# Tuning a minibinder for a Nocardia FCD domain-containing protein

The target is an FCD domain-containing protein from Nocardia, possibly just one domain of it.

Target sequence: MTWTELHHRTEIVHTVLARAAIDPNDPALFAGIAELDTLFGGVDGLLRALANRWDNHLRVKLELAEIDGRTPLEAYLELAAEQPALRGLLDAHPAIGQTTRERALAR

Starting binder: MKLSEKEKEKIKEKIKKKLEKYFDDPGFDFIDEDDVIFAIQKVLKQMLSEEQYKKALKLIHKLIEYIYKGVEEVEELADKILEAVVAALQ

Modelled complex:
Amino acid sequence: MTWTELHHRTEIVHTVLARAAIDPNDPALFAGIAELDTLFGGVDGLLRALANRWDNHLRVKLELAEIDGRTPLEAYLELAAEQPALRGLLDAHPAIGQTTRERALAR
Amino acid sequence: MKLSEKEKEKIKEKIKKKLEKYFDDPGFDFIDEDDVIFAIQKVLKQMLSEEQYKKALKLIHKLIEYIYKGVEEVEELADKILEAVVAALQ
């Protein structure tokens, strides 16, 4: 992956998160984004990348919470407060695979 | 408050190594400013006084989107982050 691709992927993510910060259920959330199919493999690929970002950040937060004597719930709530657009987006648009696992656990 | 040239070189090298690891992760898909800051803040906390660390981190948070824009390699990004650290400590 080139740095040019990295910059463009990053711009797409910022655009979608900015829209989600306003309304994660916006029917135009993913509209008009050039190269979304090429760079992420479409909306599903973008959602998987964003879900991975959330999981990585949560893992780091949980590790820090363990060191600091904070609970896993406190770590989760801290991350959700820091990244409300990402959490809201993923709540409204669950990623394939990860969403299936989460639904199975909730059952 | 000023860093010696030897301290600057050591900070840059540690930042560069952390960034190389971040960008080399097989699950990496896009530049996440929070991950970049998180990777380097451990280096800054180890290498700077508490006052220096707070000043540097505050400036980096403000500038990070600007810092990585147009960067074409990890060493260039590490240089720009070091420049921000030095500027914050003037």
């Amino acid at each position: 992956m080139t740095w040019t691709e990295l910059h463009h992927r990053t711009e797409i993510v910022h655009t979608v998160l900015a829209r989600a910060a306003i309304d994660p259920n916006d029917p135009a959330l993913f509209a008009g984004i050039a190269e979304l199919d090429t760079l992420f493999g479409g909306v599903d690929g973008l959602l998987r990348a964003l879900a991975n970002r959330w999981d990585n950040h949560l893992r780091v937060k949980l590790e820090l919470a363990e060191i600091d004597g904070r609970t896993p719930l406190e770590a989760y709530l801290e991350l959700a407060a820091e990244q409300p657009a990402l959490r809201g987006l993923l709540d409204a648009h669950p990623a394939i695979g990860q969403t299936t696992r989460e639904r199975a656990l909730a059952r | 408050m000023k860093l010696s040239e030897k301290e600057k070189e050591k900070i840059k090298e540690k930042i560069k190594k952390k960034l190389e690891k971040y960008f080399d992760d097989p699950g990496f898909d896009f530049i996440d400013e929070d991950d970049v800051i998180f990777a380097i803040q451990k280096v800054l906390k180890q290498m700077l006084s508490e006052e220096q660390y707070k000043k540097a981190l505050k400036l980096i948070h403000k500038l990070i989107e600007y810092i990585y824009k147009g960067v074409e390699e990890v060493e260039e990004l590490a240089d720009k982050i070091l420049e921000a650290v030095v500027a914050a400590l003037q």

Nothing here has been tested at the bench: all structures and effects on binding are computed.

## 1. What does D32→N/M47→L do?

Prediction: The pair is expected to hurt. The binder's loop residue D32 forms a salt bridge with target R53 and a hydrogen bond to target H57, while M47 in helix 2 has no stable contact. Asparagine removes the charge, but the variant cannot be placed reliably, leaving the cause open.

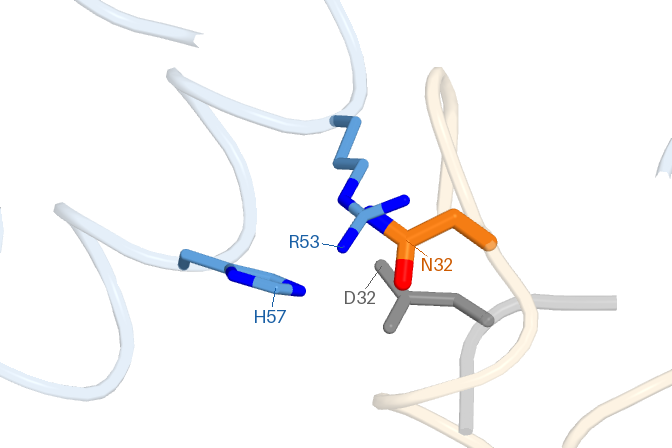
D32→N overlaid on the earlier pose by target R53 and H57, with the old side chain gray, the new one orange and target residues blue. The close-ups each come from a single predicted structure, whose polar contacts are dashed; a bond that most other predictions lack is treated as absent in the text.

## 2. How does D34→Y/E73→S fare?

Prediction: It comes out ahead and becomes the working design. In helix 2, D34 trades its salt bridge to target R53 for a ring lying against target R53, N56 and H57. Loop position 73 grazes target W3 either way. The binder shifts, and its E33 now pairs with target R53. Broader packing plausibly contributes, though neither mutation is tested alone.

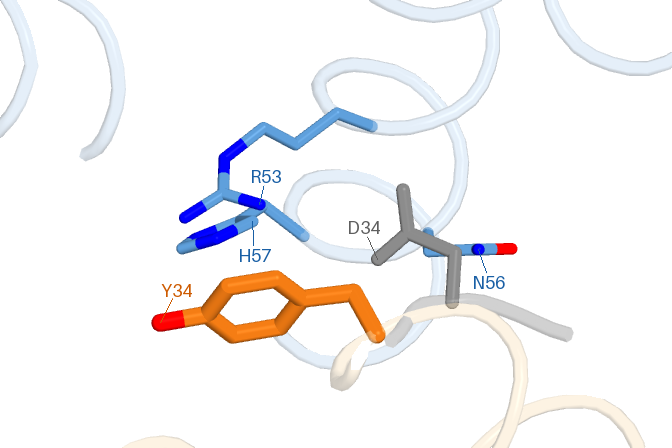
D34→Y by target R53, N56 and H57, with the old binder overlaid on the new pose.

## 3. What happens with V71→A?

Prediction: This mutation is expected to hurt. Loop residue V71 rests against target W3 and hydrogen-bonds through its backbone to target H7. Alanine has only a backbone bond to target W3, suggesting that valine's branched side chain is useful for covering the tryptophan.

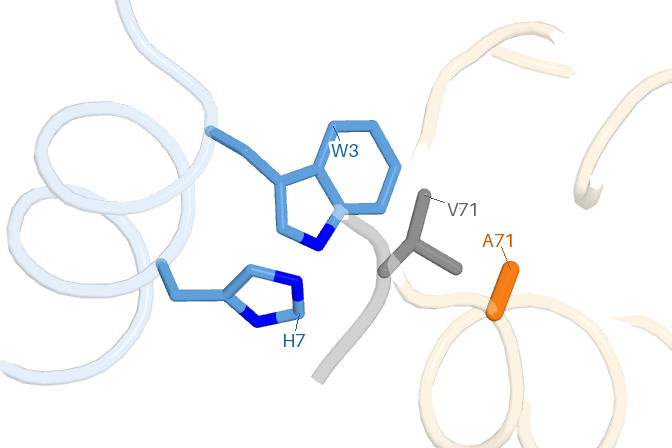
V71→A beside target W3 and H7.

## 4. What about E65→Y/V71→G?

Prediction: The variant comes out far behind. Tyrosine removes the helix 3 charge that pairs with target R53, and glycine removes the side chain against target W3. Either loss could matter, and no dependable pose emerges to separate them.

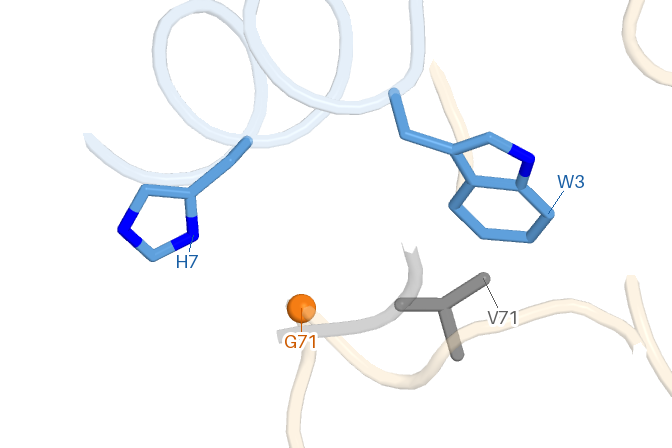
V71→G beside target W3 and H7.

## 5. Does D32→A change anything?

Prediction: The two designs come out about level, and the working design keeps D32. Alanine gives up the salt bridge to target R53 and touches target L6 as the loop's contacts rearrange. The bridge seems dispensable here, perhaps because new packing compensates.

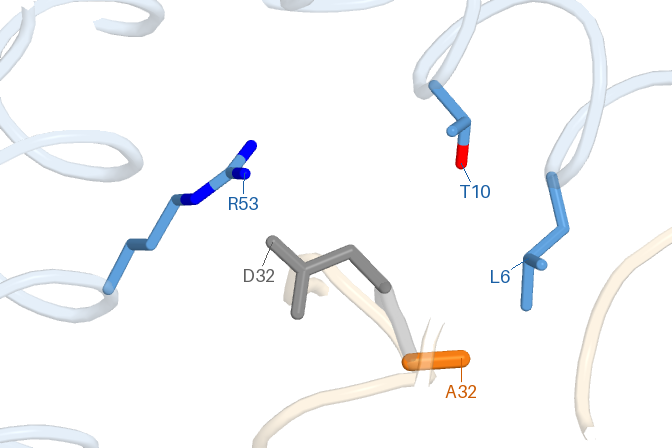
D32→A with target L6, T10 and R53.

## 6. How does F38→Y/V71→A compare?

Prediction: It probably comes out behind. In helix 2, the new tyrosine keeps F38's contact with target R59, hydrogen-bonds to it and reaches target N56. But A71 no longer covers target W3, and binder E65 loses its bridge to target R53. The added bond apparently falls short of offsetting these losses.

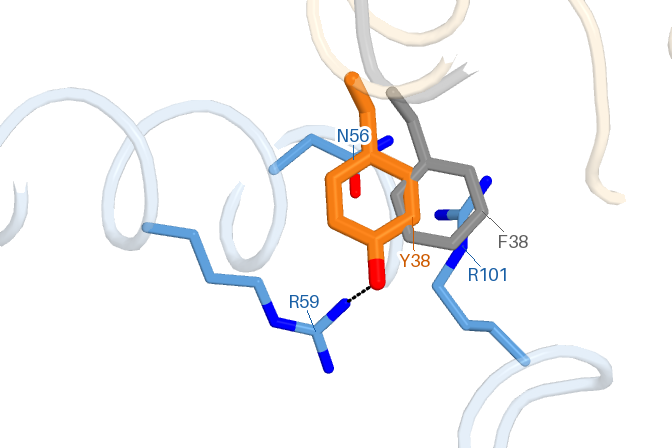
F38→Y with target N56, R59 and R101.

## 7. What is the effect of F23→L?

Prediction: Leucine is expected to hurt. F23 in helix 1 sits against target W3, whereas L23 makes only a backbone hydrogen bond with target M1. A broad aromatic ring likely suits the tryptophan better than a smaller aliphatic group.

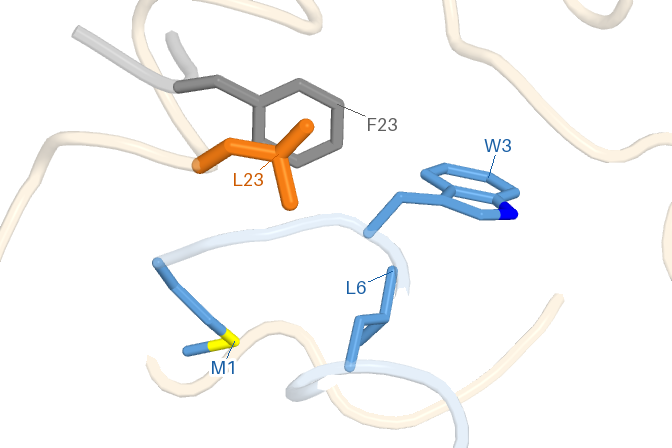
F23→L near target M1, W3 and L6.

## 8. Where does V71→H/S73→M land?

Prediction: This pair lands far behind, without a trustworthy pose. Both loop positions border target W3, V71 closely and S73 marginally. A larger, polar histidine may fit poorly in valine's place, but methionine could share the blame.

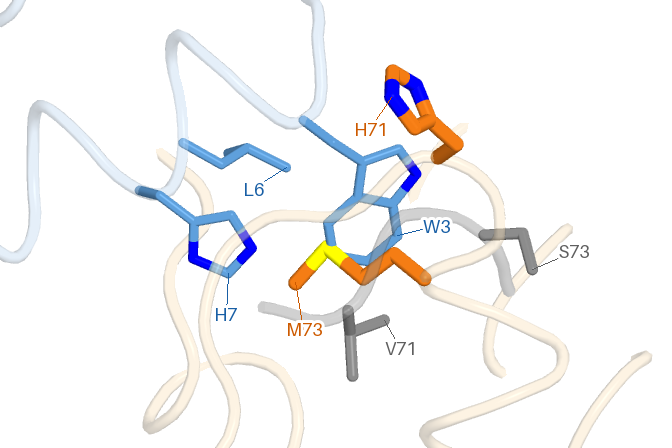
V71→H/S73→M overlaid on the earlier pose by target W3, L6 and H7.

## 9. What does I31→V/Y53→K do?

Prediction: Together they are expected to hurt. Shortening loop residue I31 costs its contact with target L6. In helix 3, Y53 lies against target E63 and hydrogen-bonds to it; lysine offers a salt bridge instead, while binder K45 loses its own. The pair thus seems to sacrifice packing and merely relocate a bridge.

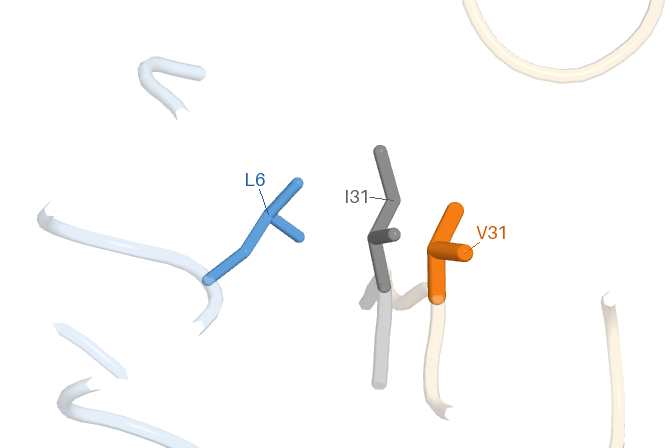
I31→V beside target L6.

## 10. How does H61→Y fare?

Prediction: Tyrosine comes out far ahead and joins the working design. Like the histidine it replaces in helix 3, it hydrogen-bonds to target H57 and touches target H57 and V60, but it also reaches target K61. Binder F38 gains contact with target N56 and V60. The larger ring probably fills this surface better while preserving the polar link.

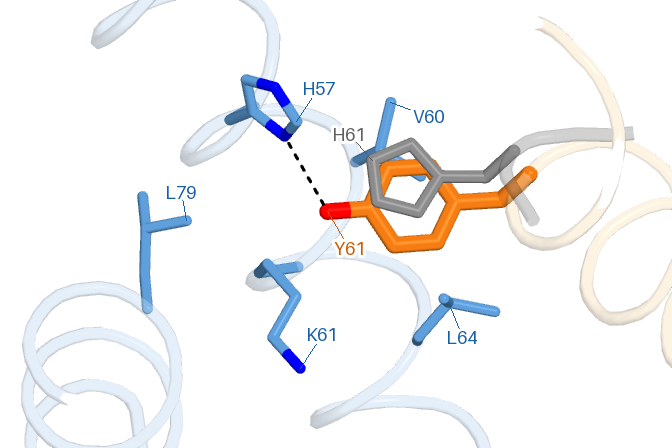
H61→Y among target H57, V60, K61, L64 and L79.

## 11. What about D32→N alone?

Prediction: It is expected to hurt. Asparagine still touches target R53 but loses both the salt bridge and a hydrogen bond to target N56. Binder F38 also loses target N56 and V60. Since alanine is tolerated in the earlier design, charge may be only part of the explanation.

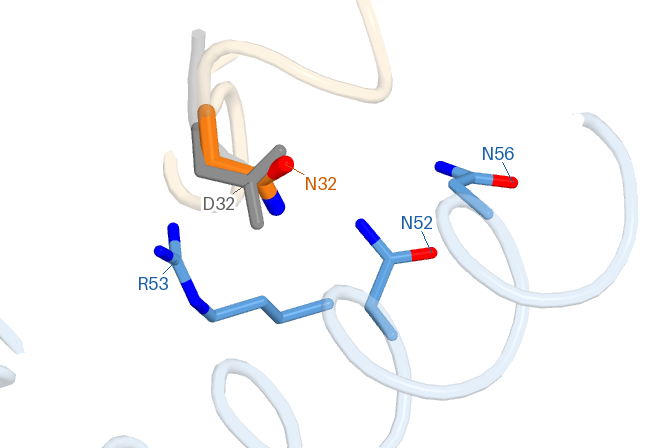
D32→N by target N52, R53 and N56.

## 12. What happens with F30→H/F38→Y?

Prediction: The variant comes out behind. Loop position 30 touches target L6 with either ring, although histidine is a more polar partner for leucine. Y38 keeps target R59 but loses target N56 and V60. Poorer nonpolar packing at either site could be responsible.

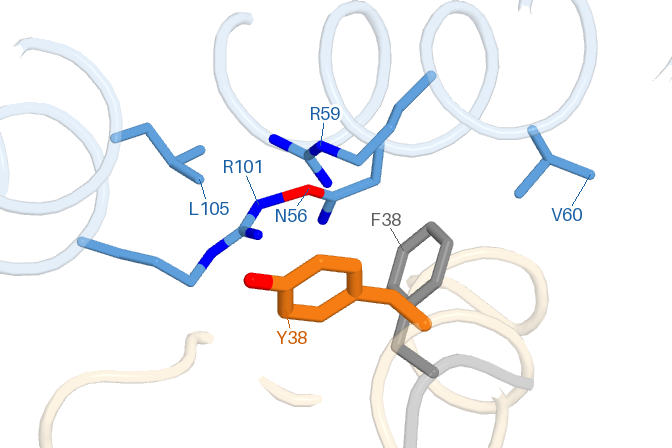
F38→Y with target N56, R59, V60, R101 and L105.

## 13. How does Q41→L/S73→D compare?

Prediction: These mutations are expected to hurt considerably. Q41 in helix 2 hydrogen-bonds to target E63, which leucine can only brush. Position 73 remains at the edge of target W3, now carrying a charge. Depriving the glutamate of a polar partner is a plausible cause, though not an isolated one.

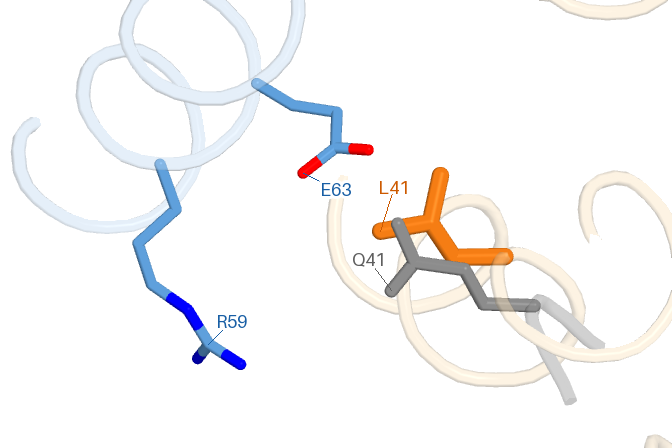
Q41→L near target R59 and E63.

## 14. What is the effect of F30→N/Y68→K?

Prediction: The pair falls far behind. N30 leaves target L6 for a hydrogen bond to target R9 and contact with target A49. In helix 3, Y68 lies against target W3 and H7, while lysine only skims that region. Removing two rings likely costs more than the new bond returns.

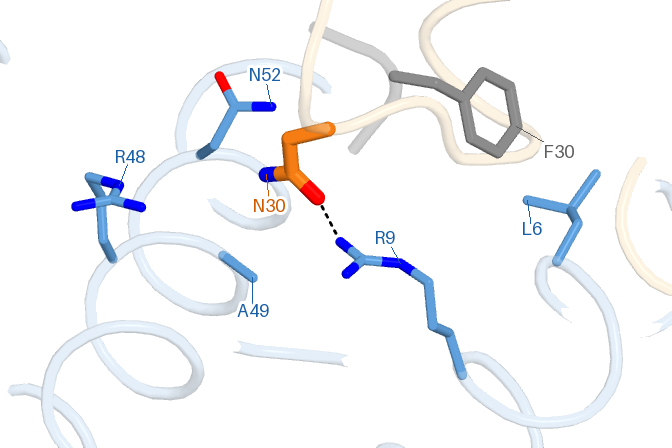
F30→N with target L6, R9, R48, A49 and N52.

## 15. Where does F38→E/V74→I land?

Prediction: It comes out behind. Glutamate forms a salt bridge with target R59 but gives up target N56 and V60. Position 74 in helix 4 hardly meets target W3 before or after. Charge pairing seems a poor substitute for the ring's wider coverage, although isoleucine may contribute too.

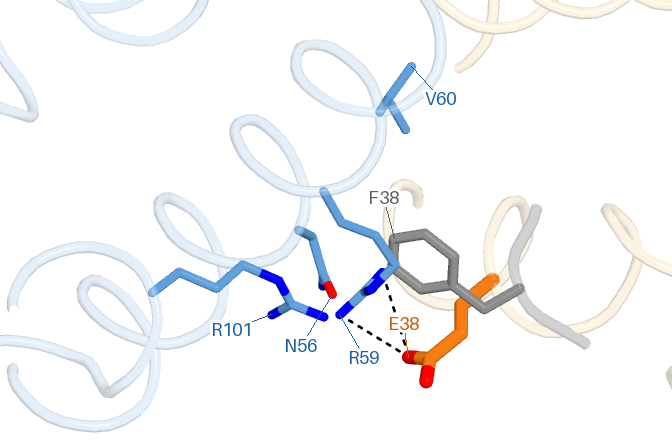
F38→E with target N56, R59, V60 and R101.

## 16. What does D29→W/L57→R do?

Prediction: The combination is expected to hurt substantially. Loop residue D29 grazes target R101, and tryptophan finds no lasting partner. In helix 3, L57 nestles against target E63 and L64, whereas arginine only forms a salt bridge to that glutamate. Losing the leucine-to-leucine contact may be part of the cost.

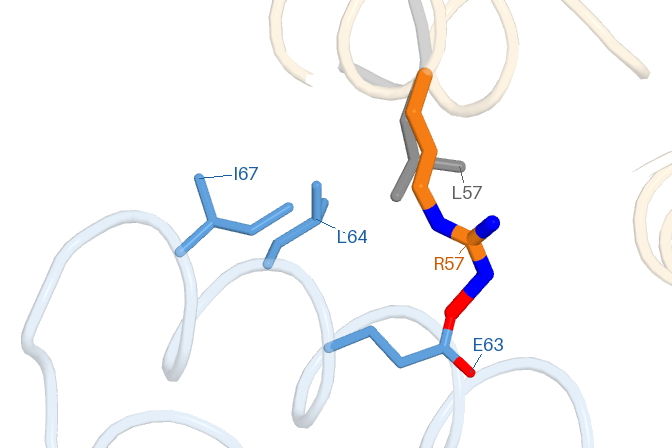
L57→R by target E63, L64 and I67.

## 17. How does D32→Y/Y53→E fare?

Prediction: It comes out far behind. Y32 still touches target R53 but exchanges the salt bridge for a hydrogen bond to that residue's backbone. Binder E53 loses tyrosine's hold on target E63, possibly because like charges repel. Binder L57, E65 and Y68 also shed contacts, so the disruption is widespread.

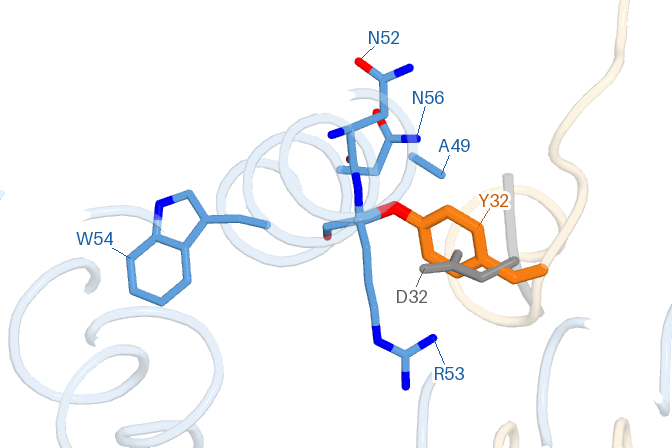
D32→Y with target A49, N52, R53, W54 and N56.

## 18. What about F38→Y/E72→L?

Prediction: This variant is expected to hurt a great deal. Y38 again keeps only target R59, and binder Q41 loses its bond to target E63. Loop position 72 scarcely reaches target W3 in either form. The contacts do not fully explain so large a drop.

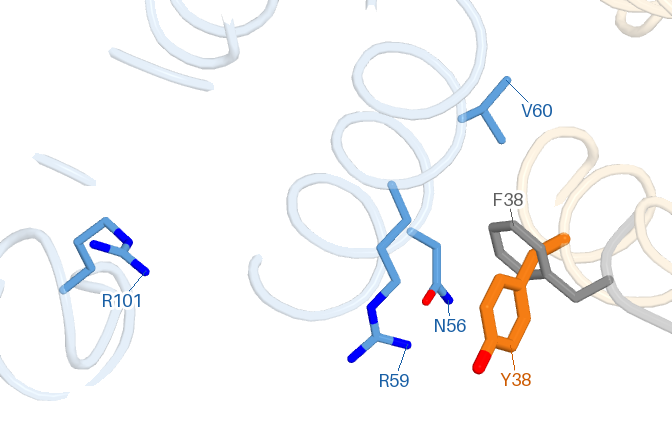
F38→Y with target N56, R59, V60 and R101.

## What this target wants from a binder

The best design carries D34→Y/H61→Y/E73→S and comes out far ahead of the start in the prediction, with a confidently modelled interface.

Final sequence: MKLSEKEKEKIKEKIKKKLEKYFDDPGFDFIDEYDVIFAIQKVLKQMLSEEQYKKALKLIYKLIEYIYKGVESVEELADKILEAVVAALQ

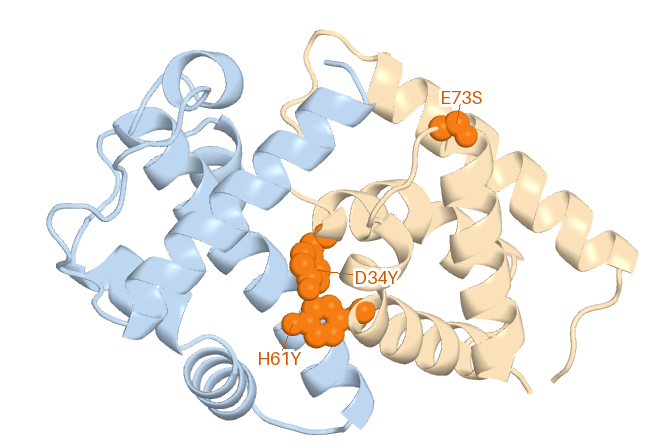
The final complex, with the target pale blue, the binder pale orange and side chains that differ from the start as orange spheres.

The predictions favor aromatic rings along the target helix bearing N56, H57, R59, V60 and K61, supplied by binder Y34, F38 and Y61. Tyrosine at 61 has the clearest support, because it is tested alone. At 38, phenylalanine is the safer choice, although its alternatives always come with a second mutation.

Around target W3, L6 and H7, the predictions favor rings at binder positions 23, 30 and 68 and valine at 71. Shrinking F23 or V71 is unfavorable even without other changes.

Target R53 is met by the acidic binder residues D32, E33 and E65, though alanine at 32 is tolerated in an earlier design. Target E63 pairs with binder Q41, K45 and Y53, which offer hydrogen bonds or positive charge, and binder L57 covers neighboring target L64.

Avoid stripping target E63 of polar partners, and be wary of trading packing for charge: variants that swap F38, Y53 or L57 for a salt-bridging residue all come out behind in the prediction.